# Antibody Fv substitutions against a Cyclophyllidea fatty-acid binding domain

The target was the cytosolic fatty-acid binding proteins domain-containing protein from Cyclophyllidea, possibly a single domain of it.

Target sequence: MDGFLGTWKMVSSEGFDQVMIRLGVDYLTRKTGNAIKPVIKIERHPDLPDTFTLQTINTFRSTLVQFKLGEPFLETTVDGRKVKTVITLEKSEHGGSWILRQCQVGDKVADIERRLVGSNEMHVVRSQ

Starting VH and VL, each numbered sequentially: VH: QVQLQESGPGLVAPSQSLSITCTVSGFSLTSYEVNWVRQPPGKGLEWLGMIDTDGDTYYNSALKSRLSISKDNSKSQVFLKMNSLHTDDTARYYCARLDVAYFDYWGQGTTLTVSS VL: DIVLTQSPASLSASVGETVTITCRASGNIAGVLAWYQQKQGKSPQLLVYYTNDLADGVPSRFSGSGSGTQYSLKINSLQPDDFGSYYCQHAEGGLSTFGGGTKLEIK

Predicted starting complex, target first:
Amino acid sequence: MDGFLGTWKMVSSEGFDQVMIRLGVDYLTRKTGNAIKPVIKIERHPDLPDTFTLQTINTFRSTLVQFKLGEPFLETTVDGRKVKTVITLEKSEHGGSWILRQCQVGDKVADIERRLVGSNEMHVVRSQ
Amino acid sequence: QVQLQESGPGLVAPSQSLSITCTVSGFSLTSYEVNWVRQPPGKGLEWLGMIDTDGDTYYNSALKSRLSISKDNSKSQVFLKMNSLHTDDTARYYCARLDVAYFDYWGQGTTLTVSS
Amino acid sequence: DIVLTQSPASLSASVGETVTITCRASGNIAGVLAWYQQKQGKSPQLLVYYTNDLADGVPSRFSGSGSGTQYSLKINSLQPDDFGSYYCQHAEGGLSTFGGGTKLEIK
């Protein structure tokens, strides 16, 4: 989880694929682009053990989910869908890369994979 | 280099209208929202309104009937108009860039005095 | 509409002291809170965004914290350059609001 903690801003999106950059680390080495709005913030819960928060922020609204890895919970997505979600941490077979997977089950199944690329880049892939 | 610069009339009589221009550089008005904020002498910051990247506008509910925000993307300019001025509208007027949920760049501000 | 209440309204402190400024929201703002510094005669400048992320160039002696409706800005080891006014801010639904401000004066 440590590599996924922090505040992340989307810098590119192609279809269902997104690239997010960690805020506060490489600001001086990267041009500030702003056609892309979503920010996510992943934190450890300050009081509850083994508990995390995932916050999604845009200019008009935000969502906040609280979770433990592997435990189902109910959430309402930013677009208003009520889904049953499980978030898991999985190790890639490619030598120590971690995948943060979010599976949302409602009328349809949405699967969101978050993969670290180095220490300051995260690739997000959605499938339905 | 991101910059915002306000320009306005300085002194206006009561009951007249204010027009202030915010000229921006270093970013596109199609990529970032621009907000207007004022500060009466010796007082705090008061948010006035925003124009988003699509041209939709949002206003402080207390002032909405008197405010109009517009922009010209090709000229990199945002415009604030306020009607029916009162002496209480005397303030420094700022434009500021919104980066999702916070103002990362501000202009230097322009002072408006409403006096007869 | 969210109302932000800052306290104290004014504060006197000496160089080297540690101070804390609070911002209370009328409803849950879920950590979407920024802090600005305004020196006399100058424009506001961003210090902290999303509760605890420091803006570029802001010294680590500034820190933000909080959750839900209660938020704080802490300034360790005050320097002469830190005196001025501080404002919290929240944005939601295309609308923004500021706290009433805190004036920090040298003692």

All structures and binding effects described here were predicted by computation, and none was measured in a laboratory.

Trial 1. VH Y58L, in CDR-H2, gave a predicted loss. The tyrosine had rested against target F60, and the leucine variant could not be placed reliably on the target. A smaller aliphatic side chain may have been a poor replacement for contact between two rings.

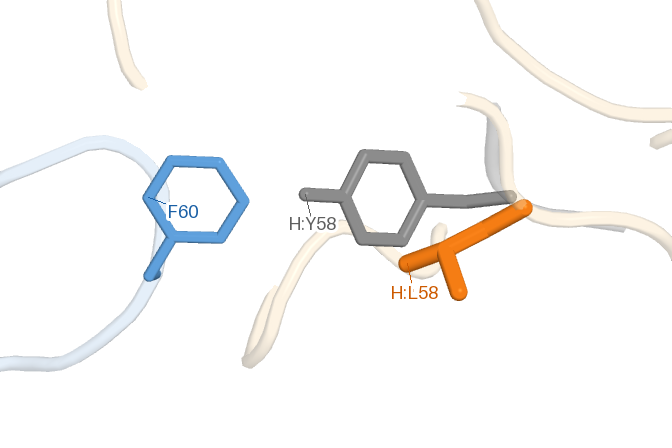
VH Y58L is overlaid on the parent pose beside target F60, with the old side chain gray, the new one orange and the target blue. The close-ups each come from a single predicted structure, whose polar contacts are dashed; a bond that most other predictions lack is treated as absent in the text.

Trial 2. VH Y58I also scored below the parent sequence. The model gave no dependable arrangement for this variant either. With both leucine and isoleucine disfavored, target F60 seemed to prefer an aromatic neighbor over a merely hydrophobic one, and VH Y58 stayed.

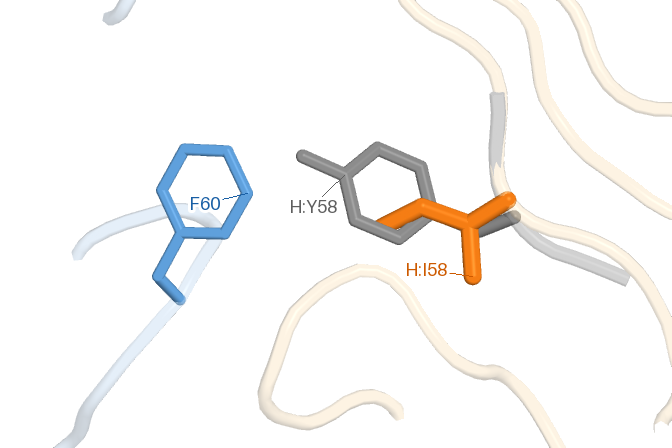
VH Y58I is shown with target F60.

Trial 3. VL Y50F, in CDR-L2, left predicted binding essentially unchanged and was not kept. Phenylalanine preserved the packing against target V39 and I57 and the backbone hydrogen bond to target K41, but lost contact with target T7. The tyrosine hydroxyl apparently added little.

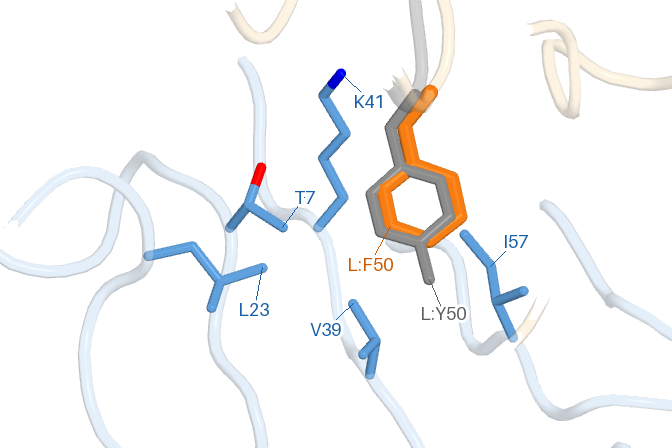
VL Y50F is shown with target T7, V39, K41 and I57.

Trial 4. VH V100D, in CDR-H3, was predicted to impair binding. Valine had sat against target V39, I57 and N58, with its backbone hydrogen-bonded to target T59. The variant's placement was uncertain, but burying a carboxylate beside nonpolar side chains was probably costly.

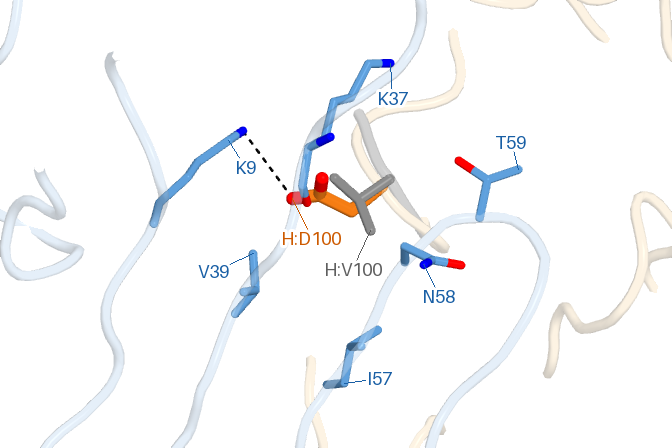
VH V100D is shown with target V39, I57, N58 and T59.

Trial 5. With VL G94T, in CDR-L3, predicted affinity fell. Glycine had only grazed target T59 and F60, and no reliable contacts emerged for threonine. The contacts did not explain the loss, although the loop may have needed glycine's conformational freedom.

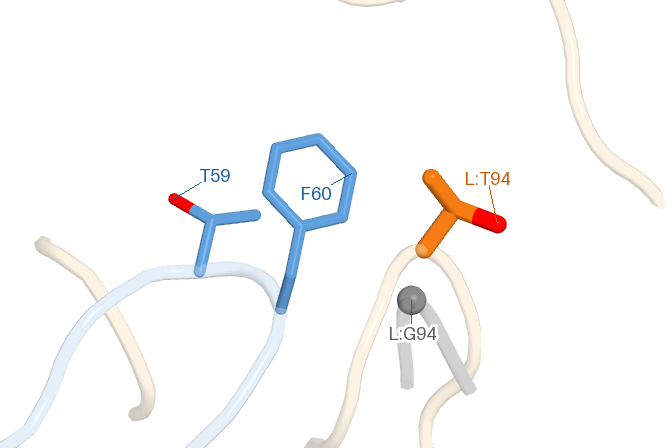
VL G94T is shown with target T59 and F60.

Trial 6. VH V100L reduced predicted binding. The packing against target V39, I57 and N58 gave way to a poorly defined complex. Since leucine is nonpolar, charge could not explain both losses at this position, which suggested that valine's compact, branched shape mattered.

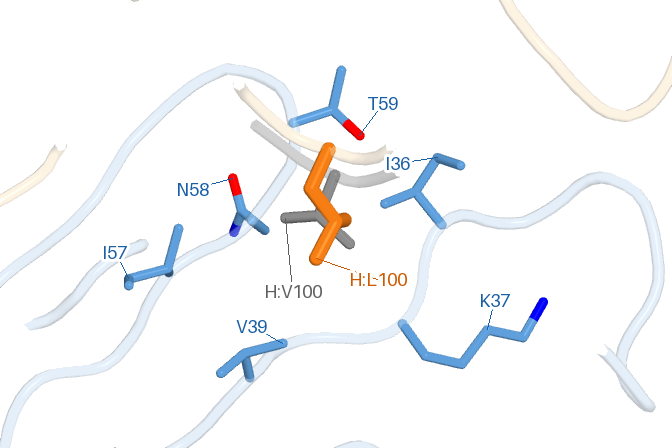
VH V100L is shown with target V39, I57, N58 and T59.

Trial 7. A predicted loss followed VL G93M, in CDR-L3. Glycine had shared a main-chain hydrogen bond with target F60, whereas the methionine variant had no trustworthy binding geometry. Adding a long side chain may have hindered the close approach of the two backbones.

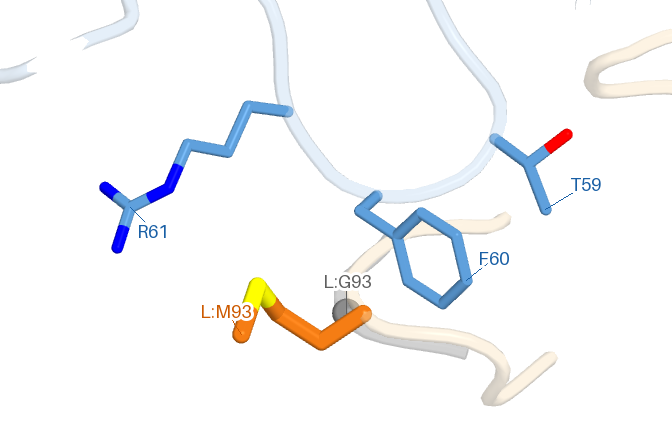
VL G93M is shown with target T59, F60 and R61.

Trial 8. VL D56N, in CDR-L2, scored about level with the parent sequence and was not adopted. Aspartate had lain against target Y27, while asparagine only brushed target T29. Neither the charge nor the original contact appeared important.

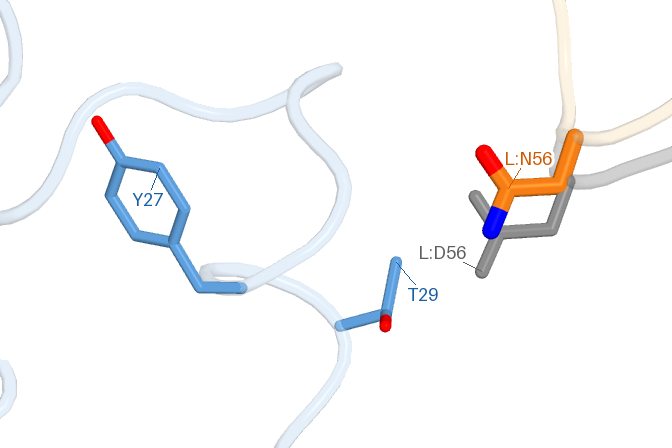
VL D56N is shown with target Y27 and T29.

Trial 9. VH E33F, in CDR-H1, gave a large predicted gain and entered the parent sequence. Glutamate's salt bridge with target K37 was exchanged for ring packing against target I36, T59 and F60. VH S31 also gained a main-chain hydrogen bond with target A35, and VH V100 picked up target A35 while losing target V39. Covering this largely nonpolar patch probably outweighed the salt bridge, since charged groups pay a price for shedding water.

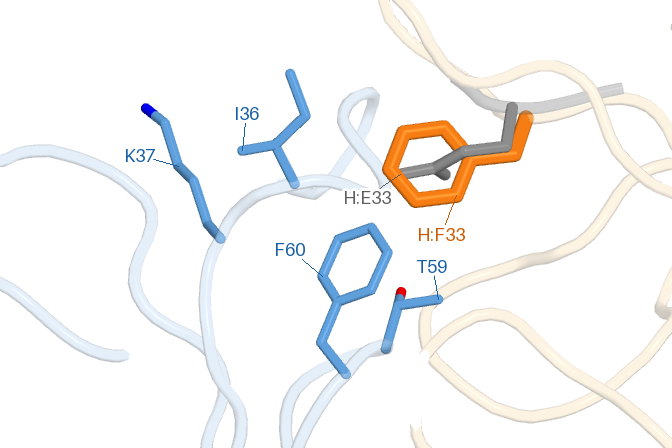
VH E33F is shown with target I36, K37, T59 and F60.

Trial 10. VL G31F, in CDR-L1, scored below the new parent sequence. Glycine had scarcely reached target Q55, whereas phenylalanine packed against target L64, and VL Y50 gained packing with target K41. These added contacts did not account for the loss, which may have reflected strain in the loop.

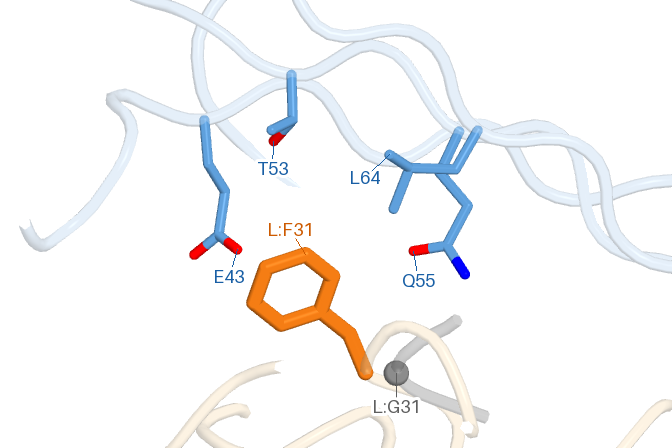
VL G31F is shown with target E43, T53, Q55 and L64.

Trial 11. After VH S31A, in CDR-H1, predicted binding was about the same, and serine was retained. Alanine kept both the packing with target N34 and the main-chain hydrogen bond with target A35. Neither interaction seemed to need the hydroxyl.

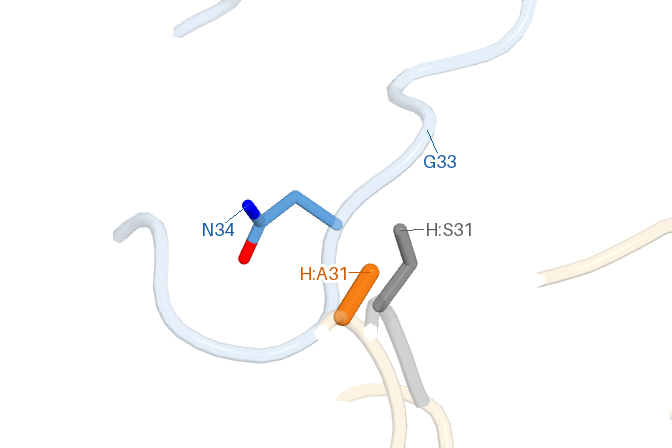
VH S31A is shown with target G33 and N34.

Trial 12. VH Y32R, in CDR-H1, was predicted to impair binding. Tyrosine had lain along target G33, N34 and A35 and hydrogen-bonded to the backbone of target N34. Arginine still packed against target N34 and A35, but bonded to the backbone of target G33 and brought its positive charge near target K9. VH S31 also lost its packing with target N34. Charge repulsion and poorer coverage of this loop were plausible causes.

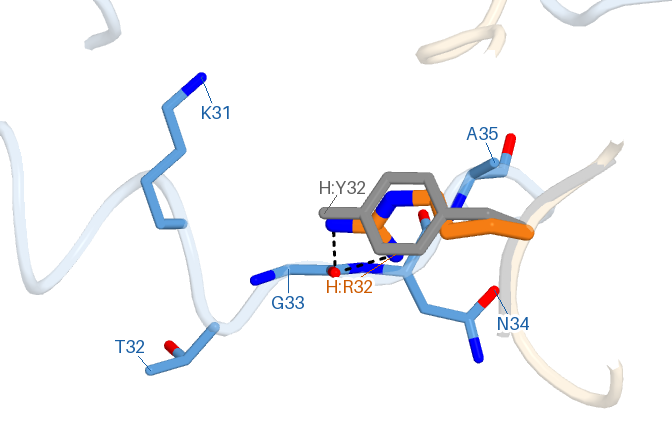
VH Y32R is shown with target T32, G33, N34 and A35.

Trial 13. Predicted affinity rose with VL A30Y, in CDR-L1, and the substitution was carried forward. Like alanine, tyrosine made a backbone hydrogen bond to target Q55 and leaned on target L64. No new partner explained the gain, though the larger side chain may have covered the leucine more fully.

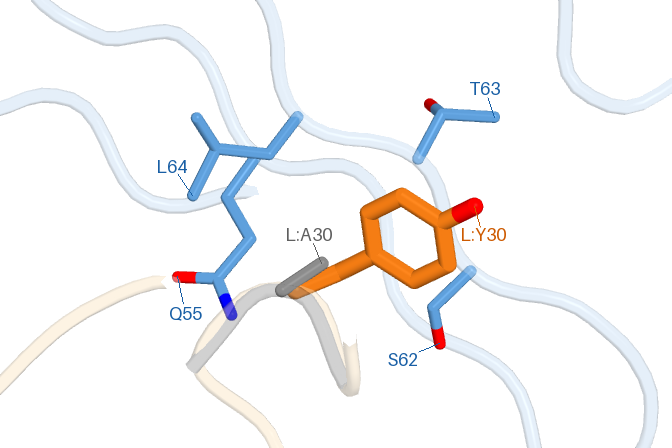
VL A30Y is shown with target Q55, S62, T63 and L64.

Trial 14. VL G31F, now made beside VL Y30, produced a large predicted loss. Glycine's faint contact with target Q55 became ring packing against target Q55 and L64. Farther away, VH F33 lost contact with target I36, VH T53 gained it, and VH Y32 added a hydrogen bond to the backbone of target G33. Disfavored in both backgrounds, the ring may have distorted the loop or shifted the overall fit.

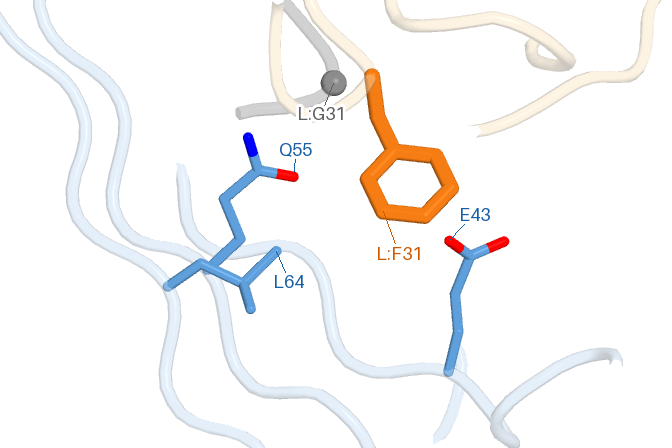
VL G31F is shown with target E43, Q55 and L64.

Trial 15. VL Y30I made no clear difference to predicted binding, so tyrosine remained. Isoleucine kept the backbone hydrogen bond to target Q55 and the packing with target L64, and added target S62 and T63. Meanwhile VL V32 lost contact with target I57. These changes may have offset each other, and the position did not appear to require a ring.

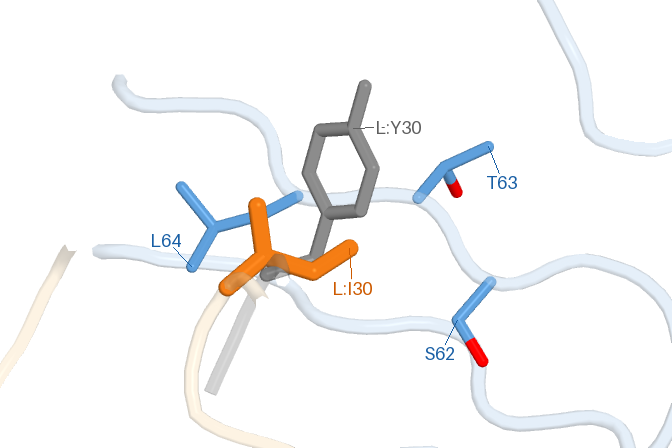
VL Y30I is shown with target S62, T63 and L64.

Trial 16. The framework substitution VL Y49L reduced predicted binding. Tyrosine had only skimmed target L23 and G24. Leucine packed against target L23, as did VL D53, and VH Y32 gained a hydrogen bond to the backbone of target G33. The contacts left the loss unexplained, though tyrosine may have supported the neighboring loops.

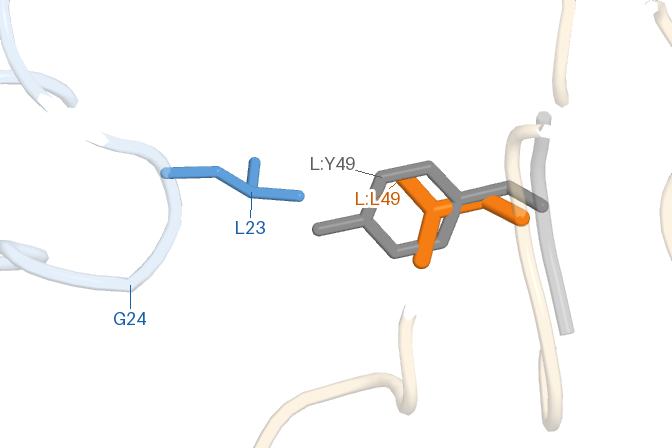
VL Y49L is shown with target L23 and G24.

Trial 17. VL E92L, in CDR-L3, scored far below the parent sequence. Both side chains made only marginal contact with target T59 and F60. Leucine also grazed target R61, and VH T53 gained packing with target I36. These small changes did not explain so large a loss, although glutamate may have contributed longer-range attraction or helped shape the loop.

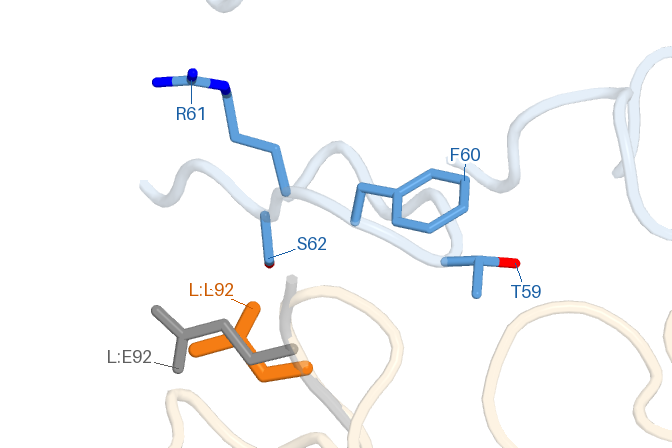
VL E92L is shown with target T59, F60, R61 and S62.

The best design combined VH E33F with VL A30Y. Its predicted binding was far better than that of the starting design, and its interface was modelled with moderate confidence.

Final sequence: VH: QVQLQESGPGLVAPSQSLSITCTVSGFSLTSYFVNWVRQPPGKGLEWLGMIDTDGDTYYNSALKSRLSISKDNSKSQVFLKMNSLHTDDTARYYCARLDVAYFDYWGQGTTLTVSS VL: DIVLTQSPASLSASVGETVTITCRASGNIYGVLAWYQQKQGKSPQLLVYYTNDLADGVPSRFSGSGSGTQYSLKINSLQPDDFGSYYCQHAEGGLSTFGGGTKLEIK

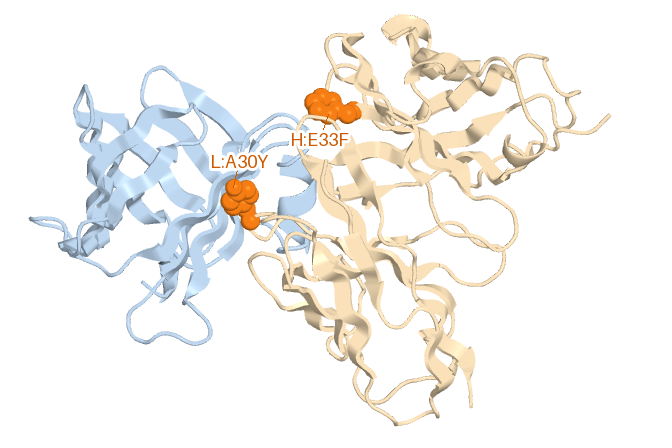
The final complex is shown with the target pale blue, the binder pale orange and the side chains from VH E33F and VL A30Y as orange spheres.

Overall, the predictions favored aromatic side chains at VH 33, over target I36, T59 and F60, and at VH 58, against target F60. They also favored tyrosine at VH 32 along target G33 to A35, compact valine at VH 100 beside target I57, and a bulky residue such as tyrosine or isoleucine at VL 30 over target L64. Either tyrosine or phenylalanine served at VL 50. Salt bridges from VH D99 to target K9 and from VL D53 to target K41 were present in the final model, but their contributions went untested.

The predictions argued against replacing the glycines at VL 31, 93 and 94 with the larger residues tried. They also disfavored arginine at VH 32 near target K9, leucine or isoleucine at VH 58, aspartate or leucine at VH 100, and leucine in place of VL Y49 or especially VL E92, even though those two residues hardly touched the target.